Client: A proline stands out at this site, in a loop beside a helix rich in glutamates. The target is a response regulator from Bacillota, possibly just one domain of it, and the design is a 66-residue minibinder that meets it with two helices.

The target sequence is: MEGFCLLCVSRSDRAGKQKRDISGISEKLEGKRILLAEDNDLNAEIAETLLEEMKAEVIRAEDGSMCVDKLKEKPEGYFDMILMDIQMPNINGYTATKMIRGLKDSKAQIPIIAMTANAYEEDRQKAHEAGMNGFIAKPLDVDEMIRVLGEIMKTGE

The starting binder is: QSARERRIERLARILARLRQEIRAKRELMRKGGSKENAKERRQFRSLAKTVEFFLRALRALLRERQ

A model of the two together, with the target as the first chain:
Amino acid sequence: MEGFCLLCVSRSDRAGKQKRDISGISEKLEGKRILLAEDNDLNAEIAETLLEEMKAEVIRAEDGSMCVDKLKEKPEGYFDMILMDIQMPNINGYTATKMIRGLKDSKAQIPIIAMTANAYEEDRQKAHEAGMNGFIAKPLDVDEMIRVLGEIMKTGE
Amino acid sequence: QSARERRIERLARILARLRQEIRAKRELMRKGGSKENAKERRQFRSLAKTVEFFLRALRALLRERQ
Repeated sequence: MEGFCLLCVSRSDRAGKQKRDISGISEKLEGKRILLAEDNDLNAEIAETLLEEMKAEVIRAEDGSMCVDKLKEKPEGYFDMILMDIQMPNINGYTATKMIRGLKDSKAQIPIIAMTANAYEEDRQKAHEAGMNGFIAKPLDVDEMIRVLGEIMKTGE
Repeated sequence: QSARERRIERLARILARLRQEIRAKRELMRKGGSKENAKERRQFRSLAKTVEFFLRALRALLRERQ
């Protein structure tokens, strides 16, 4: 029974190492800093815990305005990517993304992954048009998160 | 407190919160009559996967010797 999942082993197991793939994912995120824009405390704690288990450092912004401010306050290259909730009060994630894309330095090119409770095609299209690089439905599905983050890390540098 | 002990405590805390959320969502699905359940079932499934991920991480951590 245990050996049926060939895909998630990338083989073998033994090792418990490749094991659960946690180790592989943590190597990809180790040393990375992620800016998390999320106004809901439980959603933020879930995302923080998932990312920290992948050995990333997470800095939280409680709304879109704080997200833009925290990005601007730090040097270029300080953050490696942003996880951006779309449905935030005042400045939503689309607006925050457009503001970031208007910056004059390399921060304007930071990878931004949308998080939303609605995963309809219209929402994916709006995220793309706002300049976002990826899209994850809430509540966060750990498998989807691993897949989308892996894709972004593979293409971003 | 060690880095390992801090990870154990964080995993335990988030698991407790997530178990509360899962119980609440299951109860709503039972009382809500379940006609529009696709979104609720997807959300429930997503939470359950995340709980299982954290449980596996916690078990691995408890088995580590170093």

Consultant: Every structure and outcome here is computed, and none is confirmed by experiment. At the start, the binder's first helix offers arginines to target Glu45, Glu48, Glu52 and Glu53. Its second helix covers target Leu50 and the loop carrying that proline, Pro139.

Client: What does p.Ser46Asp do, in the binder's second helix?

Consultant: It makes a far poorer predicted binder. Ser46 rests against target Asp141, while the variant has no reliable placement. Repulsion between neighbouring carboxylates is the likely cause. The starting design remains the current lead.

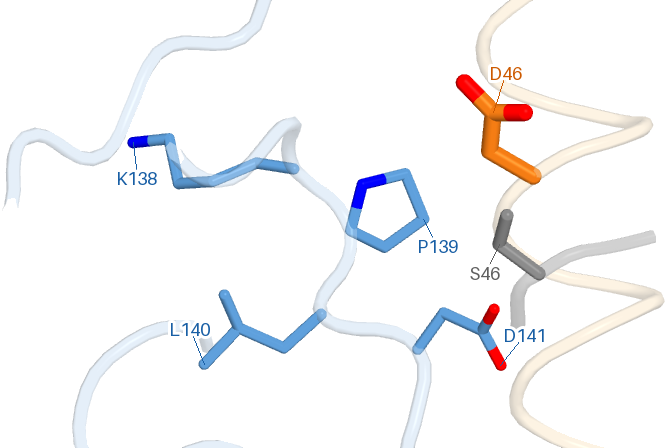
The p.Ser46Asp swap, with the old side chain gray, the new one orange, and target Lys138, Pro139, Leu140 and Asp141 blue. Throughout, dashed lines are the polar contacts of just the one model drawn; the text goes by what most predictions agree on, which may be fewer bonds.

Client: And p.Lys49Gly with p.Arg59Ala, in the same helix?

Consultant: The pair outperforms the start in silico, and both swaps are carried forward. Lys49 forms salt bridges with target Asp141 and Asp143, which glycine gives up, while position 59 has no lasting partner before or after. The contacts don't explain the gain, and neither swap can be credited alone.

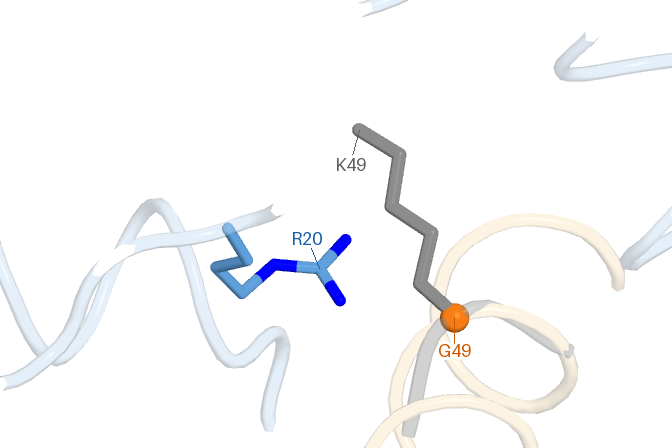
The p.Lys49Gly swap beside target Arg20.

Client: How about p.Leu18Tyr, in the first helix?

Consultant: That is predicted to stabilize the complex, and it joins the current lead. Leucine touches target Ile46. Tyrosine keeps that contact, reaches Pro139 and hydrogen-bonds to the backbone of Leu140, so its ring and hydroxyl probably help by spanning the target's helix and loop. The binder also shifts: among other changes, its Arg17 gains a hydrogen bond to target Asn43, and its Arg7 loses a salt bridge to target Glu53.

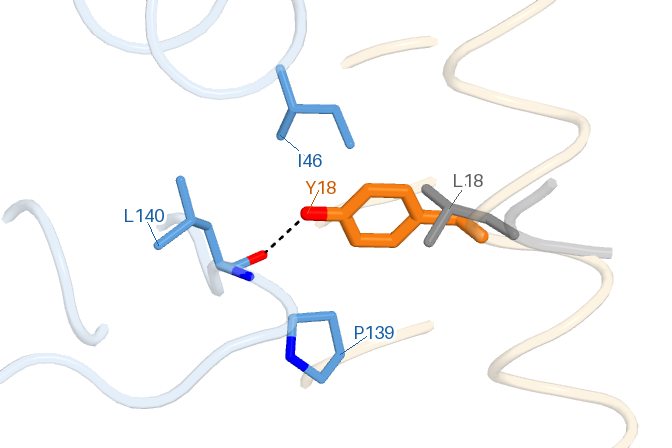
The p.Leu18Tyr swap with target Ile46, Pro139 and Leu140.

Client: What happens with p.Ser46Asp and p.Leu47Trp together?

Consultant: They are predicted to destabilize the complex severely, and both are dropped. In the current lead, Ser46 grazes target Asp141 and Leu47 lies against target Pro139. The variant cannot be placed with confidence. Aspartate has already hurt on its own, so this step says little about tryptophan.

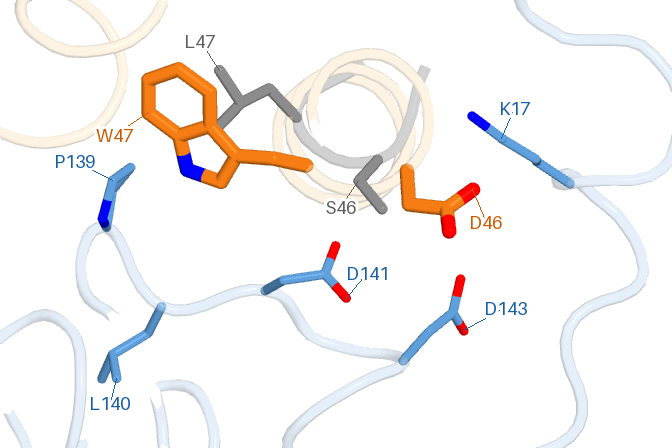
The p.Ser46Asp and p.Leu47Trp swaps near target Pro139, Leu140, Asp141 and Asp143.

Client: And p.Lys35Arg with p.Lys39Asn?

Consultant: The variant performs about the same in silico, so the current lead stays. Neither of these second-helix positions engages the target before or after. Binder Arg10 picks up a packing contact with target Thr49, without evident benefit.

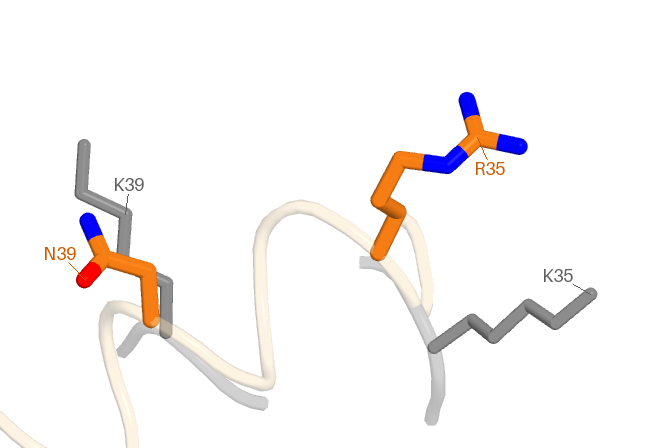
The p.Lys35Arg and p.Lys39Asn swaps, with no target residue close enough to draw.

Client: What if p.Lys35Arg comes with p.Leu47Trp?

Consultant: That design underperforms badly in silico and is set aside. Position 35 stays clear of the target. Trp47 still meets target Pro139, as leucine does, but the binder moves and its Arg19 loses contact with target Phe4. The bulky ring may be displacing the helix, though this step doesn't isolate it.

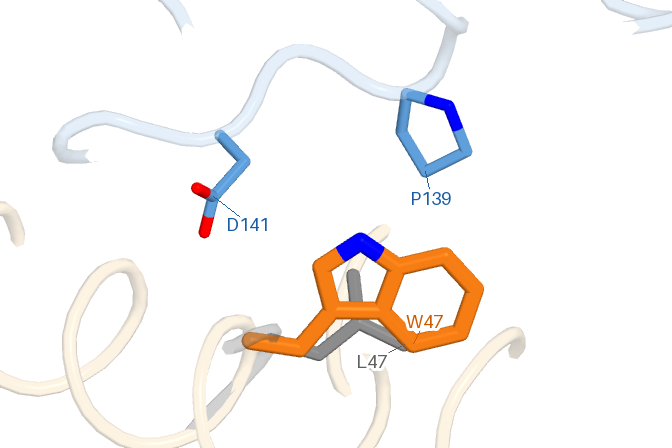
The p.Leu47Trp swap with target Pro139 and Asp141.

Client: How do p.Arg13Ile and p.Arg19Gln fare, in the first helix?

Consultant: The result is a much poorer predicted binder, and neither is kept. Arg13 forms a salt bridge with target Glu45, whereas isoleucine only brushes Leu42. Gln19 preserves the contact with target Phe4. The pose shifts, and a backbone hydrogen bond that links binder Gly49 to target Arg20 in the current lead disappears. Losing the charge pair is a plausible cause, but either swap could contribute.

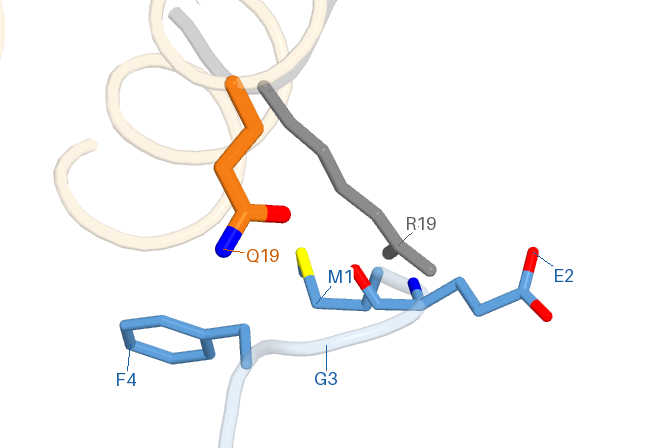
The p.Arg19Gln swap beside target Met1, Glu2, Gly3 and Phe4.

Client: What does p.Ser46Asp do alone on the current lead?

Consultant: It is predicted to destabilize the complex greatly, so serine stays. Its light touch on target Asp141 gives way to an uncertain pose. Even a marginal contact can apparently restrict which charge a position accepts.

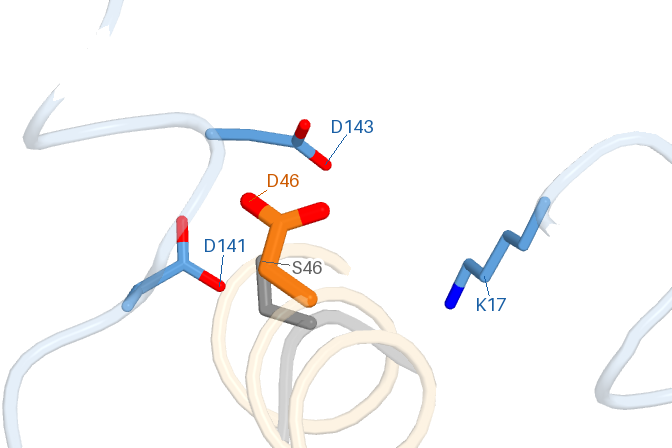
The p.Ser46Asp swap with target Lys17, Asp141 and Asp143.

Client: And p.Phe53Leu with p.Arg56Asp, in the second helix?

Consultant: This pair underperforms by a wide margin in silico and is discarded. Phe53 nestles among target Ile22, Leu50, Glu53 and Val142. In a shifted pose, leucine retains only Val142 of these and meets Arg20. Asp56 loses the faint contact that arginine has with target Lys19. Leucine may be too small for this largely hydrophobic patch, although the charge reversal could matter too.

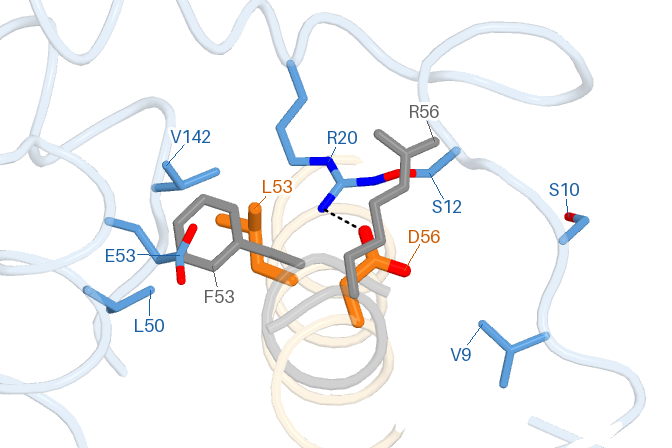
The p.Phe53Leu and p.Arg56Asp swaps with target residues including Arg20, Leu50, Glu53 and Val142.

Client: What about p.Arg30Lys?

Consultant: It gives a roughly equivalent predicted binder and isn't adopted. Neither side chain holds a target contact from this part of the first helix, and the positive charge is conserved, which probably explains the tolerance.

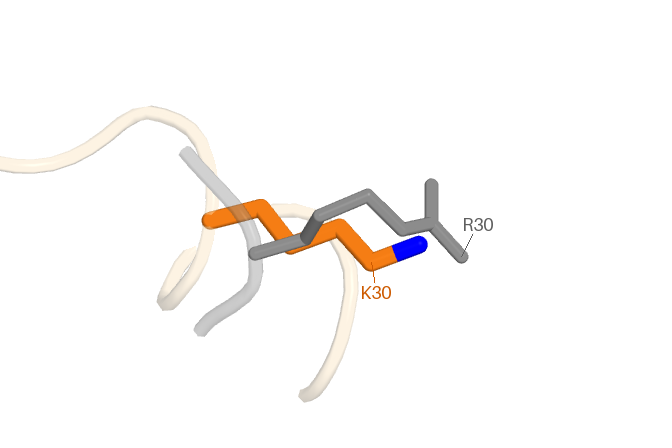
The p.Arg30Lys swap, with no target residue near enough to show.

Client: And p.Lys35Arg combined with p.Ser46Asp?

Consultant: In silico it falls far below the current lead, which stands. Lys35 has no target partner and Ser46 just skims target Asp141, yet the variant finds no dependable pose. That matches the earlier designs carrying Asp46.

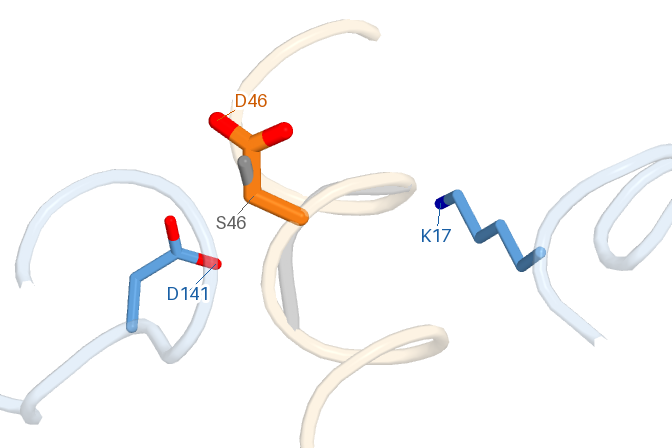
The p.Ser46Asp swap near target Lys17 and Asp141.

Client: What comes of p.Phe54Tyr, in the second helix?

Consultant: A far poorer predicted binder, so phenylalanine is retained. Phe54 sits against target Thr49 and Leu50. With tyrosine, the binder adopts a different pose in which that residue has no consistent contact. Presumably the added hydroxyl finds neither room nor a hydrogen-bond partner there, unlike that of binder Tyr18.

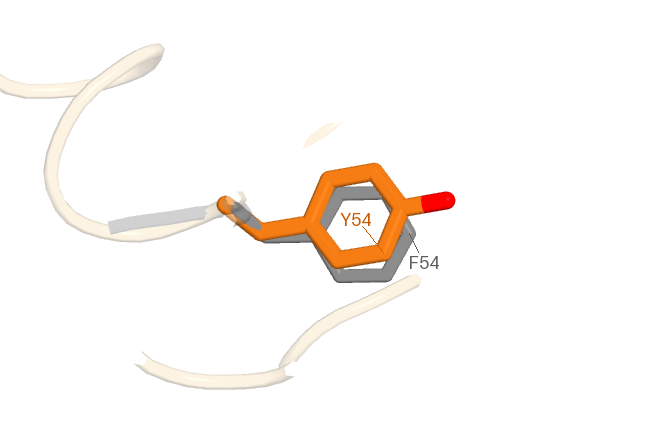
The p.Phe54Tyr swap, with no target residue within drawing range.

Client: How does p.Lys35Arg do by itself?

Consultant: It is predicted to leave the complex about as stable as before, and isn't carried forward. Both side chains stay off the target. This suggests that the large losses in its pairings with Trp47 and Asp46 come from those partners.

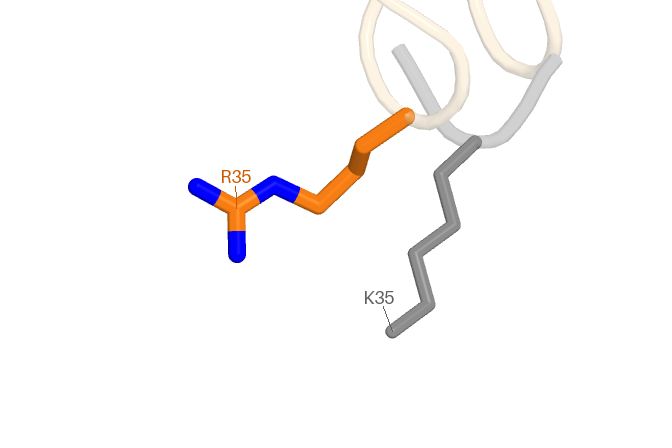
The p.Lys35Arg swap, with no target residue close enough to appear.

Client: And p.Leu47Trp by itself?

Consultant: It underperforms heavily in silico and is rejected. Leucine leans on target Pro139, while the tryptophan variant has no trustworthy placement. The swap is therefore harmful alone, probably because the indole is too large beside the loop.

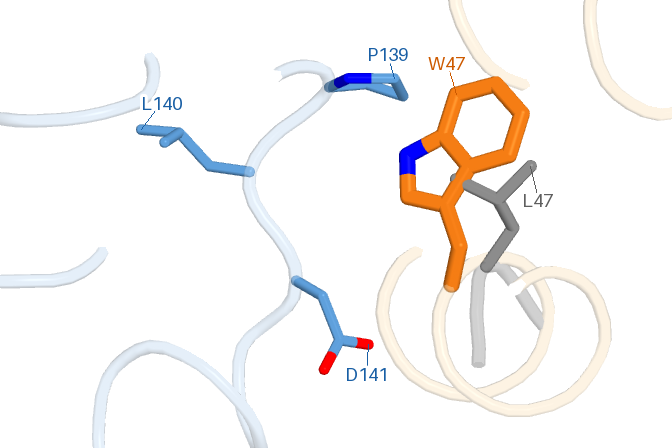
The p.Leu47Trp swap with target Pro139, Leu140 and Asp141.

Client: What does p.Arg10Met do, in the first helix?

Consultant: It is predicted to destabilize the complex sharply, so arginine stays. Arg10 lies along target Glu45, forms salt bridges with Glu48 and Glu52, and hydrogen-bonds to Thr49. With methionine, no convincing pose emerges. A long side chain seems insufficient without the charge and hydrogen-bond donors.

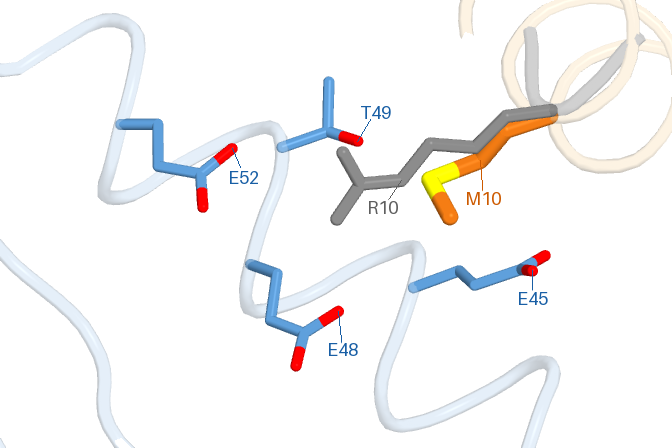
The p.Arg10Met swap with target Glu45, Glu48, Thr49 and Glu52.

Client: And p.Arg10Asn?

Consultant: That is also a much poorer predicted binder, leaving the current lead unchanged. The binder sits differently, and Asn10 keeps none of arginine's contacts. Asparagine is polar but short and neutral, so the two swaps together suggest a need for positive charge with long reach.

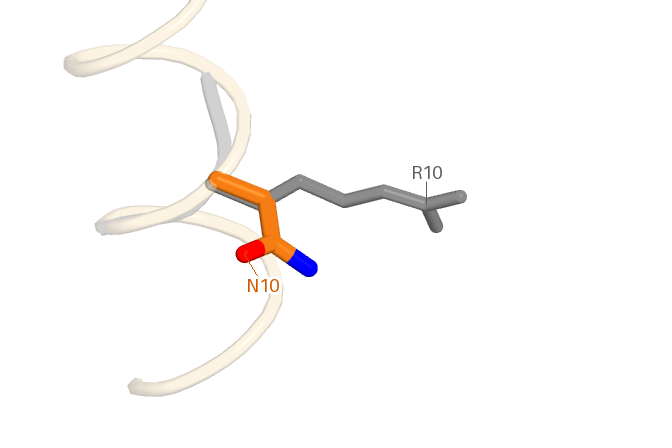
The p.Arg10Asn swap, with no target residue near enough to draw.

Client: What about p.Leu47Ile?

Consultant: It greatly underperforms in silico, and leucine is kept. The fit of Leu47 against target Pro139 gives way to an unreliable pose. Isoleucine is the same size but branches nearer the backbone, so shape appears to matter here as well as bulk.

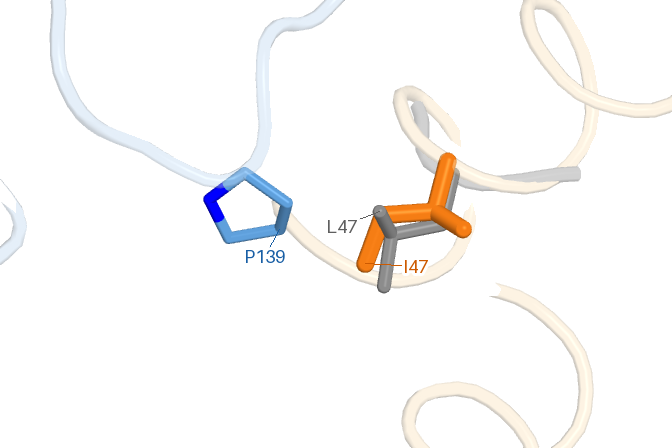
The p.Leu47Ile swap beside target Pro139.

Client: Which design is best overall?

Consultant: The one carrying p.Leu18Tyr, p.Lys49Gly and p.Arg59Ala. It is a far better predicted binder than the start, with a confidently modelled interface.

Its sequence is: QSARERRIERLARILARYRQEIRAKRELMRKGGSKENAKERRQFRSLAGTVEFFLRALAALLRERQ

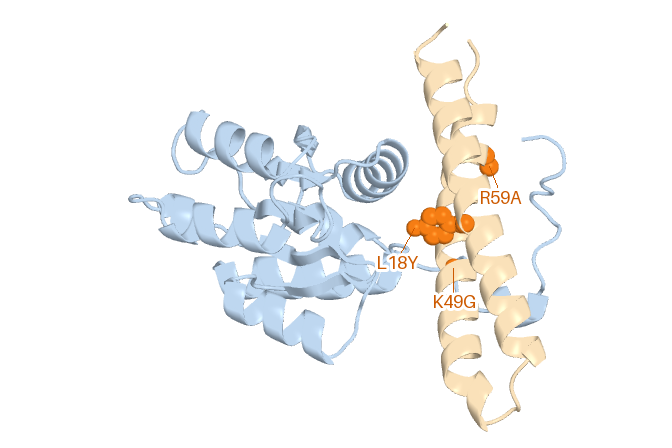
The whole final complex, with the target pale blue, the binder pale orange, and side chains that differ from the start as orange spheres.

Client: So what does this target want from a binder?

Consultant: On the binder's first helix, the predictions favor arginine at 10, facing target Glu48 and Glu52, and tyrosine at 18, linking target Ile46 to the Pro139 loop. On the second, they favor leucine at 47 against target Pro139 and phenylalanine at 54 against Thr49 and Leu50. Binder Arg13 and Phe53 look worth keeping, though that evidence comes from paired swaps. Binder Ile14, Arg17 and Thr50 also sit in the interface but are untested, and Gly49 and Ala59 are supported only as a pair.

Binder positions 30, 35 and 39 tolerate the swaps tried. The predictions argue against aspartate at 46 near target Asp141, a neutral residue at 10, a bulkier or differently branched side chain at 47, and a hydroxyl on the ring at 54.